An isoleucine flanked by acidic residues marked the site on this target, a DUF3859 domain-containing protein from Lachnospiraceae. It lay in a strand whose backbone was available for pairing with a binder.

Target sequence: MLEFEIAALYYFVAGILNLPAYFDEVPEDIEIPCVFYPSPHQKSGDFSTNTYATTFTLYAKVMDIDNVSAGGKCSQIVHAISGNRYKVPLVDEKGKRTGNNFRIDSMEATKADEGVWQIEISWKRYTRFNEKAATLAREFYFNGTPIAEQIEGGQNAE

Starting minibinder, 86 residues: SERETRVAARGLAEFRVIERGPTARFRLTIDKAALDRVFARLSPAERRRFVDRLAEELRRRAGRPFGFLLRRALRVALERWERRNS

Computed backbone of the complex, before any changes:
């Protein structure tokens, strides 16, 4: 499954450079210049009482016939993301902007091989822990005189 | 104009690139039956070393800067073989 943020990055880059893109695995037959989006690395950890953070790191590759051309295209992408204050517009399943963004935490570009520049892009996604308390609060009001869900921390219910 | 580079190694793999001005098309073709026979005789560590050597041989002989693509494509071929034979 393509991550929401990878799809957003693809459309952002496509608006800058009209290049073939490849995802997950390098195909046997590939056109150059291109951009390759491998599966991102993921690392999970707690963030707050109700949420956890997943840190994603993408090692995207800009590939071209020579190093000068690959580096130039890589620079265009880096400058465009930096110029947008590290915000990348999210897109829906049809590639249309949703009005929301995700923010890149860090970005580093390095030469990975002759004719290949790597852009390391990291971001976080915050996800709620499995929702049990919200369900209980809703059910609490059903069996009696429903009280407004006042209210907030779950203690006056009784 | 168009320029073609084609390099083959050990009867197992062929690297082909066709350049047209600022663009190129890269293709790596692998004889899967031949590769199966070689891999069957090697340990997992030997298979990984073999694919790395094959990629470097193709890169050196082609004289082109497609080392990443060669290494990646051959490693994918090994991974697919291992899934089929595990």
């Amino acid at each position: 499954m393509l991550e929401f943020e990878i799809a957003a990055l693809y459309y952002f880059v496509a608006g800058i450079l009209n290049l073939p893109a490849y995802f997950d695995e390098v195909p046997e037959d590939i056109e150059i210049p291109c951009v390759f989006y491998p599966s991102p690395h993921q690392k999970s950890g707690d963030f707050s009482t109700n949420t956890y953070a997943t840190t994603f790191t993408l090692y995207a590759k800009v590939m071209d016939i020579d190093n000068v051309s690959a580096g130039g295209k890589c620079s265009q992408i880096v400058h465009a993301i930096s110029g947008n204050r590290y915000k990348v517009p999210l897109v829906d399943e049809k590639g249309k902007r949703t009005g929301n963004n995700f923010r890149i935490d860090s970005m580093e570009a390095t030469k990975a091989d002759e004719g290949v520049w790597q852009i390391e892009i990291s971001w976080k996604r915050y996800t709620r822990f499995n929702e049990k308390a919200a369900t209980l609060a809703r059910e609490f009001y059903f069996n009696g005189t429903p009280i407004a869900e006042q209210i907030e921390g779950g203690q006056n219910a009784e | 104009s168009e320029r073609e580079t084609r390099v083959a190694a050990r009867g197992l793999a062929e690297f082909r690139v066709i350049e047209r001005g600022p663009t190129a098309r890269f293709r790596l073709t692998i004889d899967k039956a031949a590769l199966d026979r070689v891999f069957a005789r090697l340990s997992p560590a030997e298979r990984r070393r073999f694919v790395d050597r094959l990629a470097e041989e193709l890169r050196r002989r082609a004289g082109r800067p497609f080392g990443f693509l060669l290494r990646r494509a051959l490693r994918v071929a090994l991974e697919r073989w291992e899934r089929r034979n595990s």

Nothing was measured at the bench; all structures and effects on binding were computed.

The binder's third strand ran alongside that isoleucine, Ile30, with Ala24, Phe26 and Leu28 making backbone hydrogen bonds to target Ile32, Ile30 and Glu28, respectively. Its third helix set Phe68 and Leu69 against largely nonpolar surface, while several arginines paired with the target's acids.

Round 1 made the substitution Arg25Asn in the binder's strand, where the arginine formed salt bridges with target Asp29 and Glu31. Predicted binding dropped. The variant could not be placed reliably on the target, but a short, neutral asparagine probably could not replace those charge pairs.

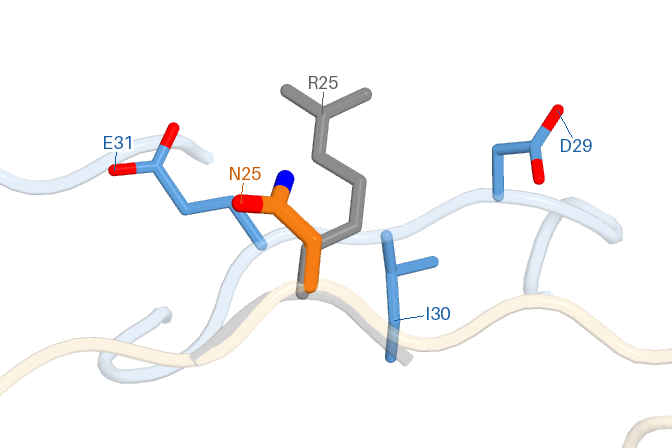
Arg25Asn is shown with target Asp29, Ile30 and Glu31, the old side chain in gray, the new one in orange and target residues in blue. Only one of the repeated predictions is pictured each time, with dashes for its possible hydrogen bonds; the text follows the consensus of the predictions, so the two can differ.

Round 2 combined Leu28Met with Gly67Tyr. The leucine paired through its backbone with target Glu28, and the helical glycine grazed target Asp113. Given both substitutions, the model expected diminished binding. No trustworthy pose emerged, so neither could be singled out, and the starting design remained the current lead.

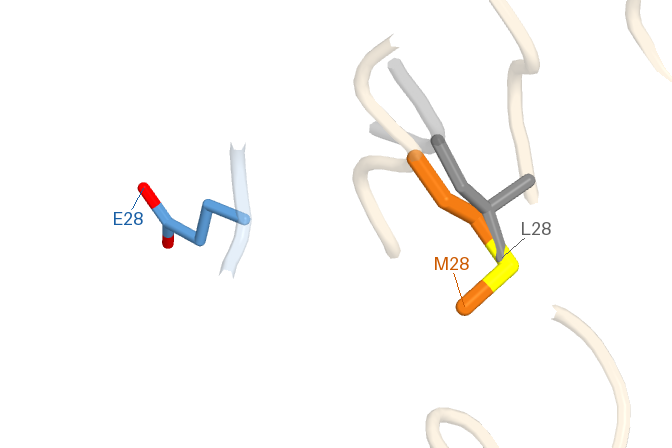
Leu28Met is shown beside target Glu28.

Round 3 reversed a charge with Arg72Glu, at a helix position resting on target Val26. This was expected to strengthen the complex, and the variant became the current lead. Glu72 still lay against Val26, while binder Glu79 now sat near the like-charged target Glu25. These contacts did not explain the gain.

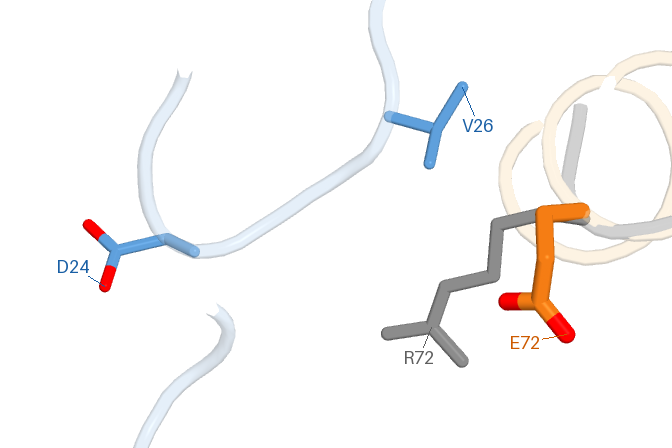
Arg72Glu is shown with target Asp24 and Val26.

Round 4 tested Arg64Met, at a loop position with no consistent target contact. Its predicted affinity trailed that of the current lead. The methionine only brushed target Glu114, while binder Pro65 lost its packing against that residue and binder Phe68 lost contact with target Val116. The substitution may have unsettled the loop and the adjoining helix.

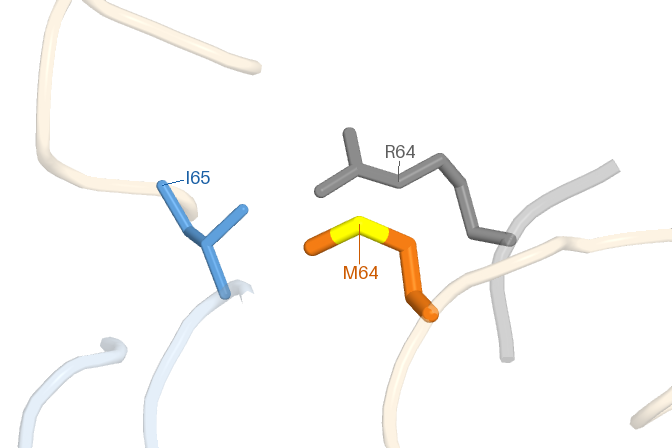
Arg64Met is shown with target Ile65.

Round 5 introduced Leu69Phe in the helix, where the leucine touched target Ile30, Ile32 and Met63. Relative to the current lead, computed affinity was raised greatly, and the substitution was kept. Phe69 retained target Ile30 but exchanged the other two partners for Val26 and Glu28. Its broad ring plausibly covered this stretch better than leucine could.

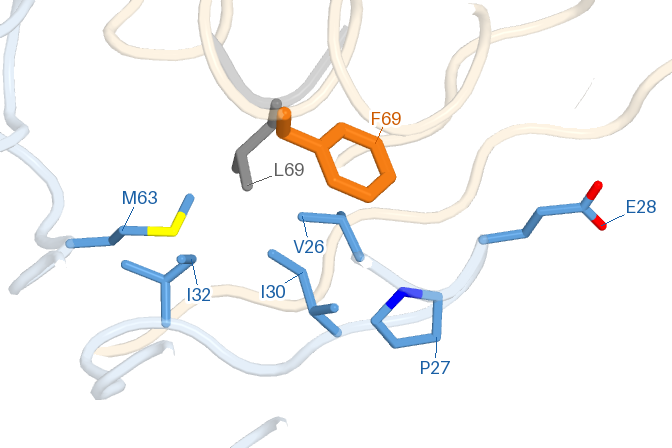
Leu69Phe is shown with target Val26, Glu28, Ile30, Ile32 and Met63.

Round 6 made Leu28His, at the strand position hydrogen-bonded to the backbone of target Glu28. The model treated it as a severe downgrade to binding. The backbone bond survived and the histidine leaned on Glu28, but binder Phe69 lost its own contact there. The histidine may have competed with the phenylalanine for that surface.

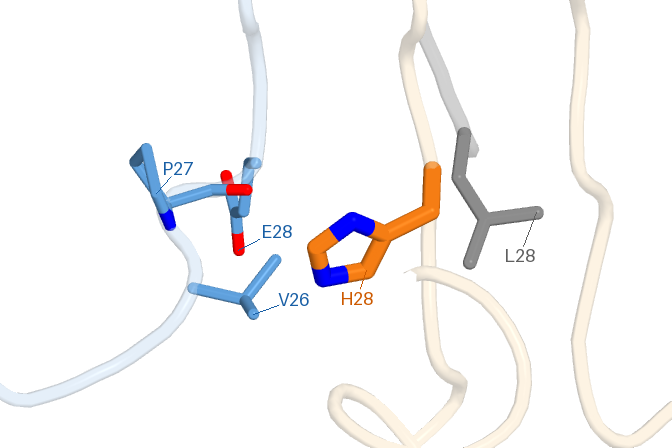
Leu28His is shown with target Val26, Pro27 and Glu28.

Round 7 paired Phe26Leu with Glu79Arg. The strand's phenylalanine lay against target Ile30 and Ile32, and the helix's glutamate sat near target Glu25. Predicted binding rose, and both substitutions joined the current lead. Leu26 kept the packing and backbone bond, and Arg79 formed a salt bridge with Glu25, although binder Phe68 lost its backbone hydrogen bond to target Asp113. Turning repulsion into attraction was a plausible benefit, but neither substitution was tested alone.

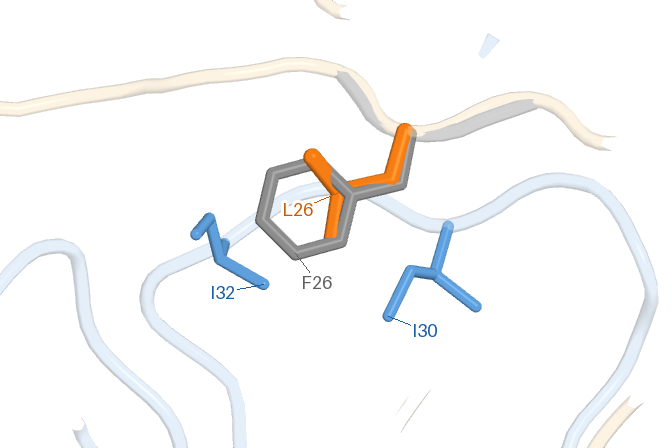
Phe26Leu is shown with target Ile30 and Ile32.

Round 8 combined Leu26Ser with Phe68Leu. Leu26 covered the target's two strand isoleucines, while Phe68 nestled among target Phe36, Lys61, Met63, Asp113 and Val116. Given this pair, the model expected sharply diminished binding. It found no dependable pose, but shrinking two hydrophobic side chains at once probably removed too much packing.

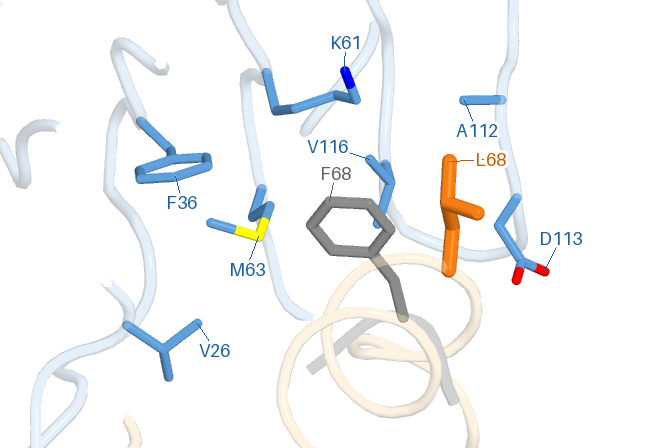
Phe68Leu is shown with target Phe36, Lys61, Met63, Asp113 and Val116.

Round 9 tested Pro22Gly in a loop that skimmed target Ile32, Pro33, Asp64 and Ile65. It was expected to leave the strength of the complex about unchanged and was not kept. Glycine made the same glancing contacts, suggesting that the proline ring contributed little.

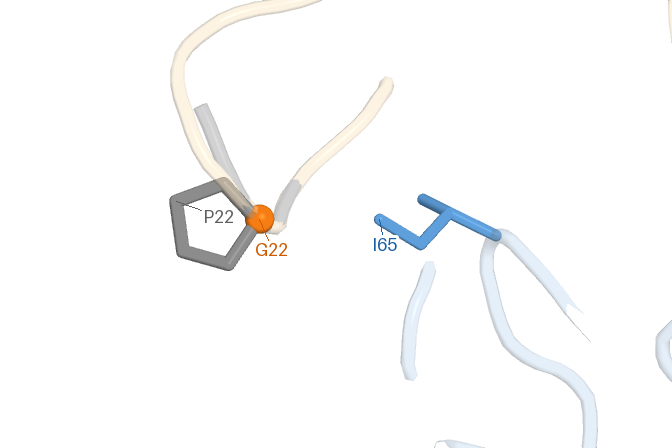
Pro22Gly is shown with target Ile65.

Round 10 made Leu28Asp and Phe68Ile, altering the backbone partner of target Glu28 and the ring in the pocket around target Phe36. Predicted affinity fell far behind that of the current lead, and the binder's placement was uncertain. Aspartate might have been repelled by the acidic strand, and branched isoleucine might have fitted the pocket poorly, but their effects could not be separated.

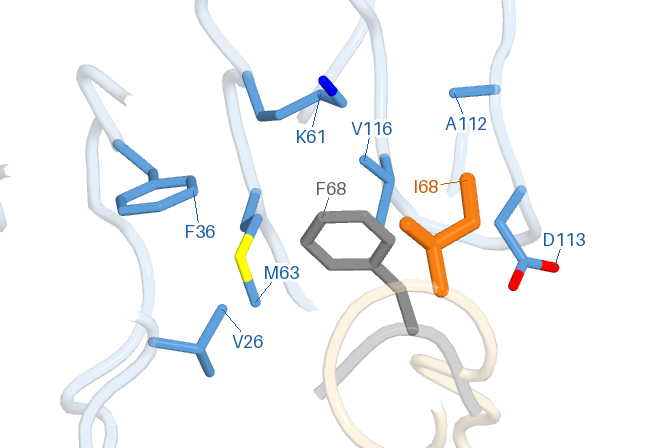
Phe68Ile is shown with target Phe36, Lys61, Met63, Asp113 and Val116.

Round 11 introduced Leu26Ile, where the leucine rested on target Ile30 and Ile32. Computed affinity was neither clearly raised nor lowered, so leucine stayed. Isoleucine preserved both contacts and the backbone bond to Ile30, suggesting that either branching pattern suited this patch.

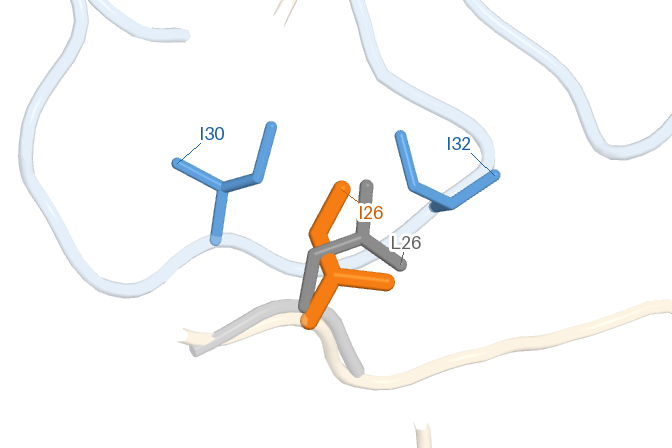
Leu26Ile is shown with target Ile30 and Ile32.

Round 12 joined Pro22Gly to Phe66Tyr. Both sat in loops, the proline lightly touching the target and the phenylalanine pressing on target Ile32. The pair was roughly neutral for predicted binding and was set aside. Gly22 kept its light contacts, and Tyr66 only grazed target Ile32, Asp64 and Ile65, so close packing there seemed dispensable.

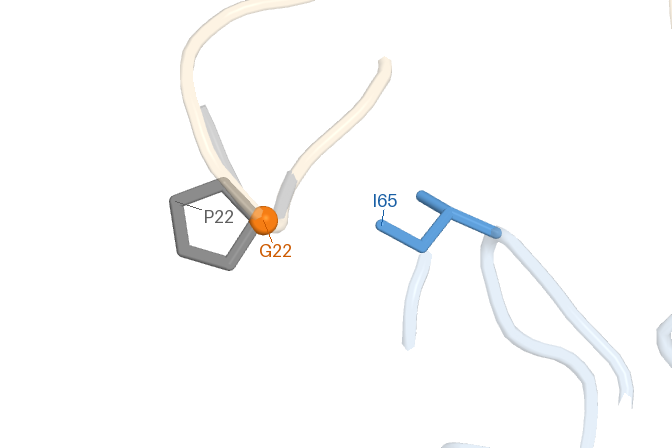
Pro22Gly, one of the paired substitutions, is shown with target Ile65.

Round 13 combined Thr23Pro with Phe68Trp. The threonine lay in the strand against target Pro33, and the phenylalanine occupied the pocket around target Phe36. Modelled binding dropped steeply, and the binder shifted. Pro23 made no lasting contact, while Trp68 reached target Val26 but lost Met63 and Val116. Target Ile32 now paired with binder Leu26 instead of Ala24, and binder Arg25 lost its salt bridge to target Asp29. Proline's constrained backbone, tryptophan's bulk or both could have pushed the strands out of register.

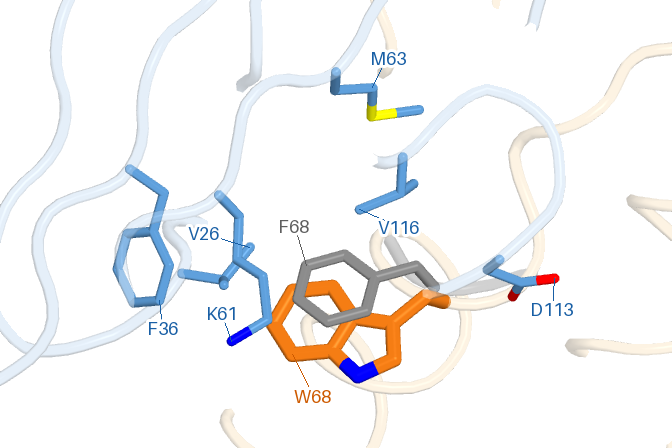
Phe68Trp is shown with target Val26, Phe36, Lys61, Met63, Asp113 and Val116.

Round 14 made Val76Lys, where the helix touched target Glu25. The model expected essentially unaltered binding, and valine was retained. Lysine kept that contact and added a hydrogen bond to the backbone of target Val26 and a salt bridge with target Glu28. The cost of desolvating and ordering a flexible, charged side chain may have offset these gains.

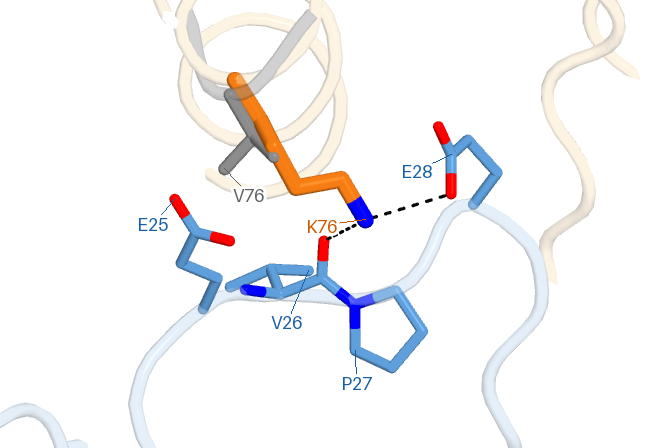
Val76Lys is shown with target Glu25, Val26, Pro27 and Glu28.

Round 15 tested Val76Gly, removing the side chain that met target Glu25. The complex was expected to be about as strong, and the current lead stood. Glycine made no persistent contact, but binder Ala73 now touched target Glu28 and binder Arg80 formed a salt bridge with it, perhaps compensating.

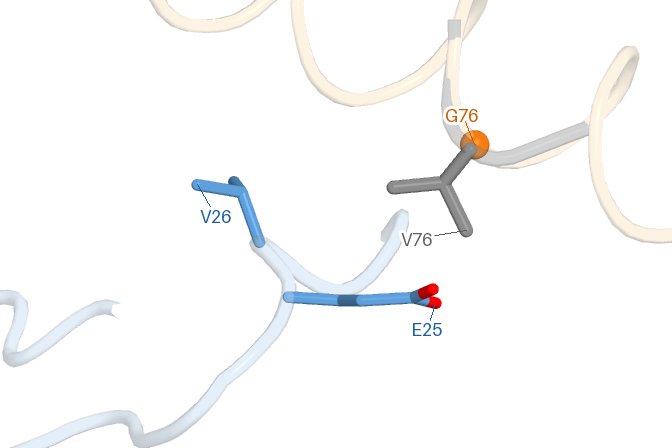
Val76Gly is shown with target Glu25 and Val26.

The best design overall came from round 7 and carried Phe26Leu, Leu69Phe, Arg72Glu and Glu79Arg. It was predicted to bind far better than the start, with a confidently modelled interface.

Final sequence: SERETRVAARGLAEFRVIERGPTARLRLTIDKAALDRVFARLSPAERRRFVDRLAEELRRRAGRPFGFFLREALRVALRRWERRNS

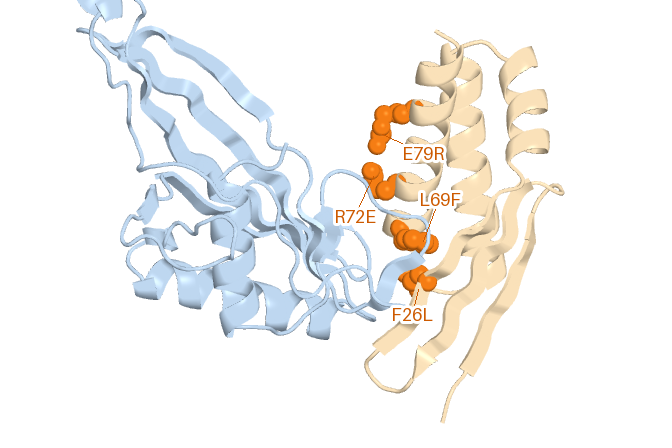
The final complex is shown with the target in pale blue, the binder in pale orange and the side chains that differ from the start as orange spheres.

The predictions favored a binder that paired its backbone at positions 24, 26 and 28 with the target's strand and covered the neighboring nonpolar surface with phenylalanines at 68 and 69. The case for Phe69 was direct, whereas Phe68 was only ever replaced alongside another residue, each time at a large predicted cost. Leucine or isoleucine suited binder position 26, leucine suited 28, and glutamate outperformed arginine at 72. Binder arginines at 25, 27, 71, 79 and 80 matched the target's acidic Asp29, Glu31, Asp113 and Glu25, while binder positions 22, 66 and 76 tolerated the substitutions tried. The predictions argued against giving up binder Arg25 or Arg64 or placing histidine at 28 and, less directly, against other replacements for Leu28 or Phe68, serine at 26, tyrosine at 67 and proline in the pairing strand.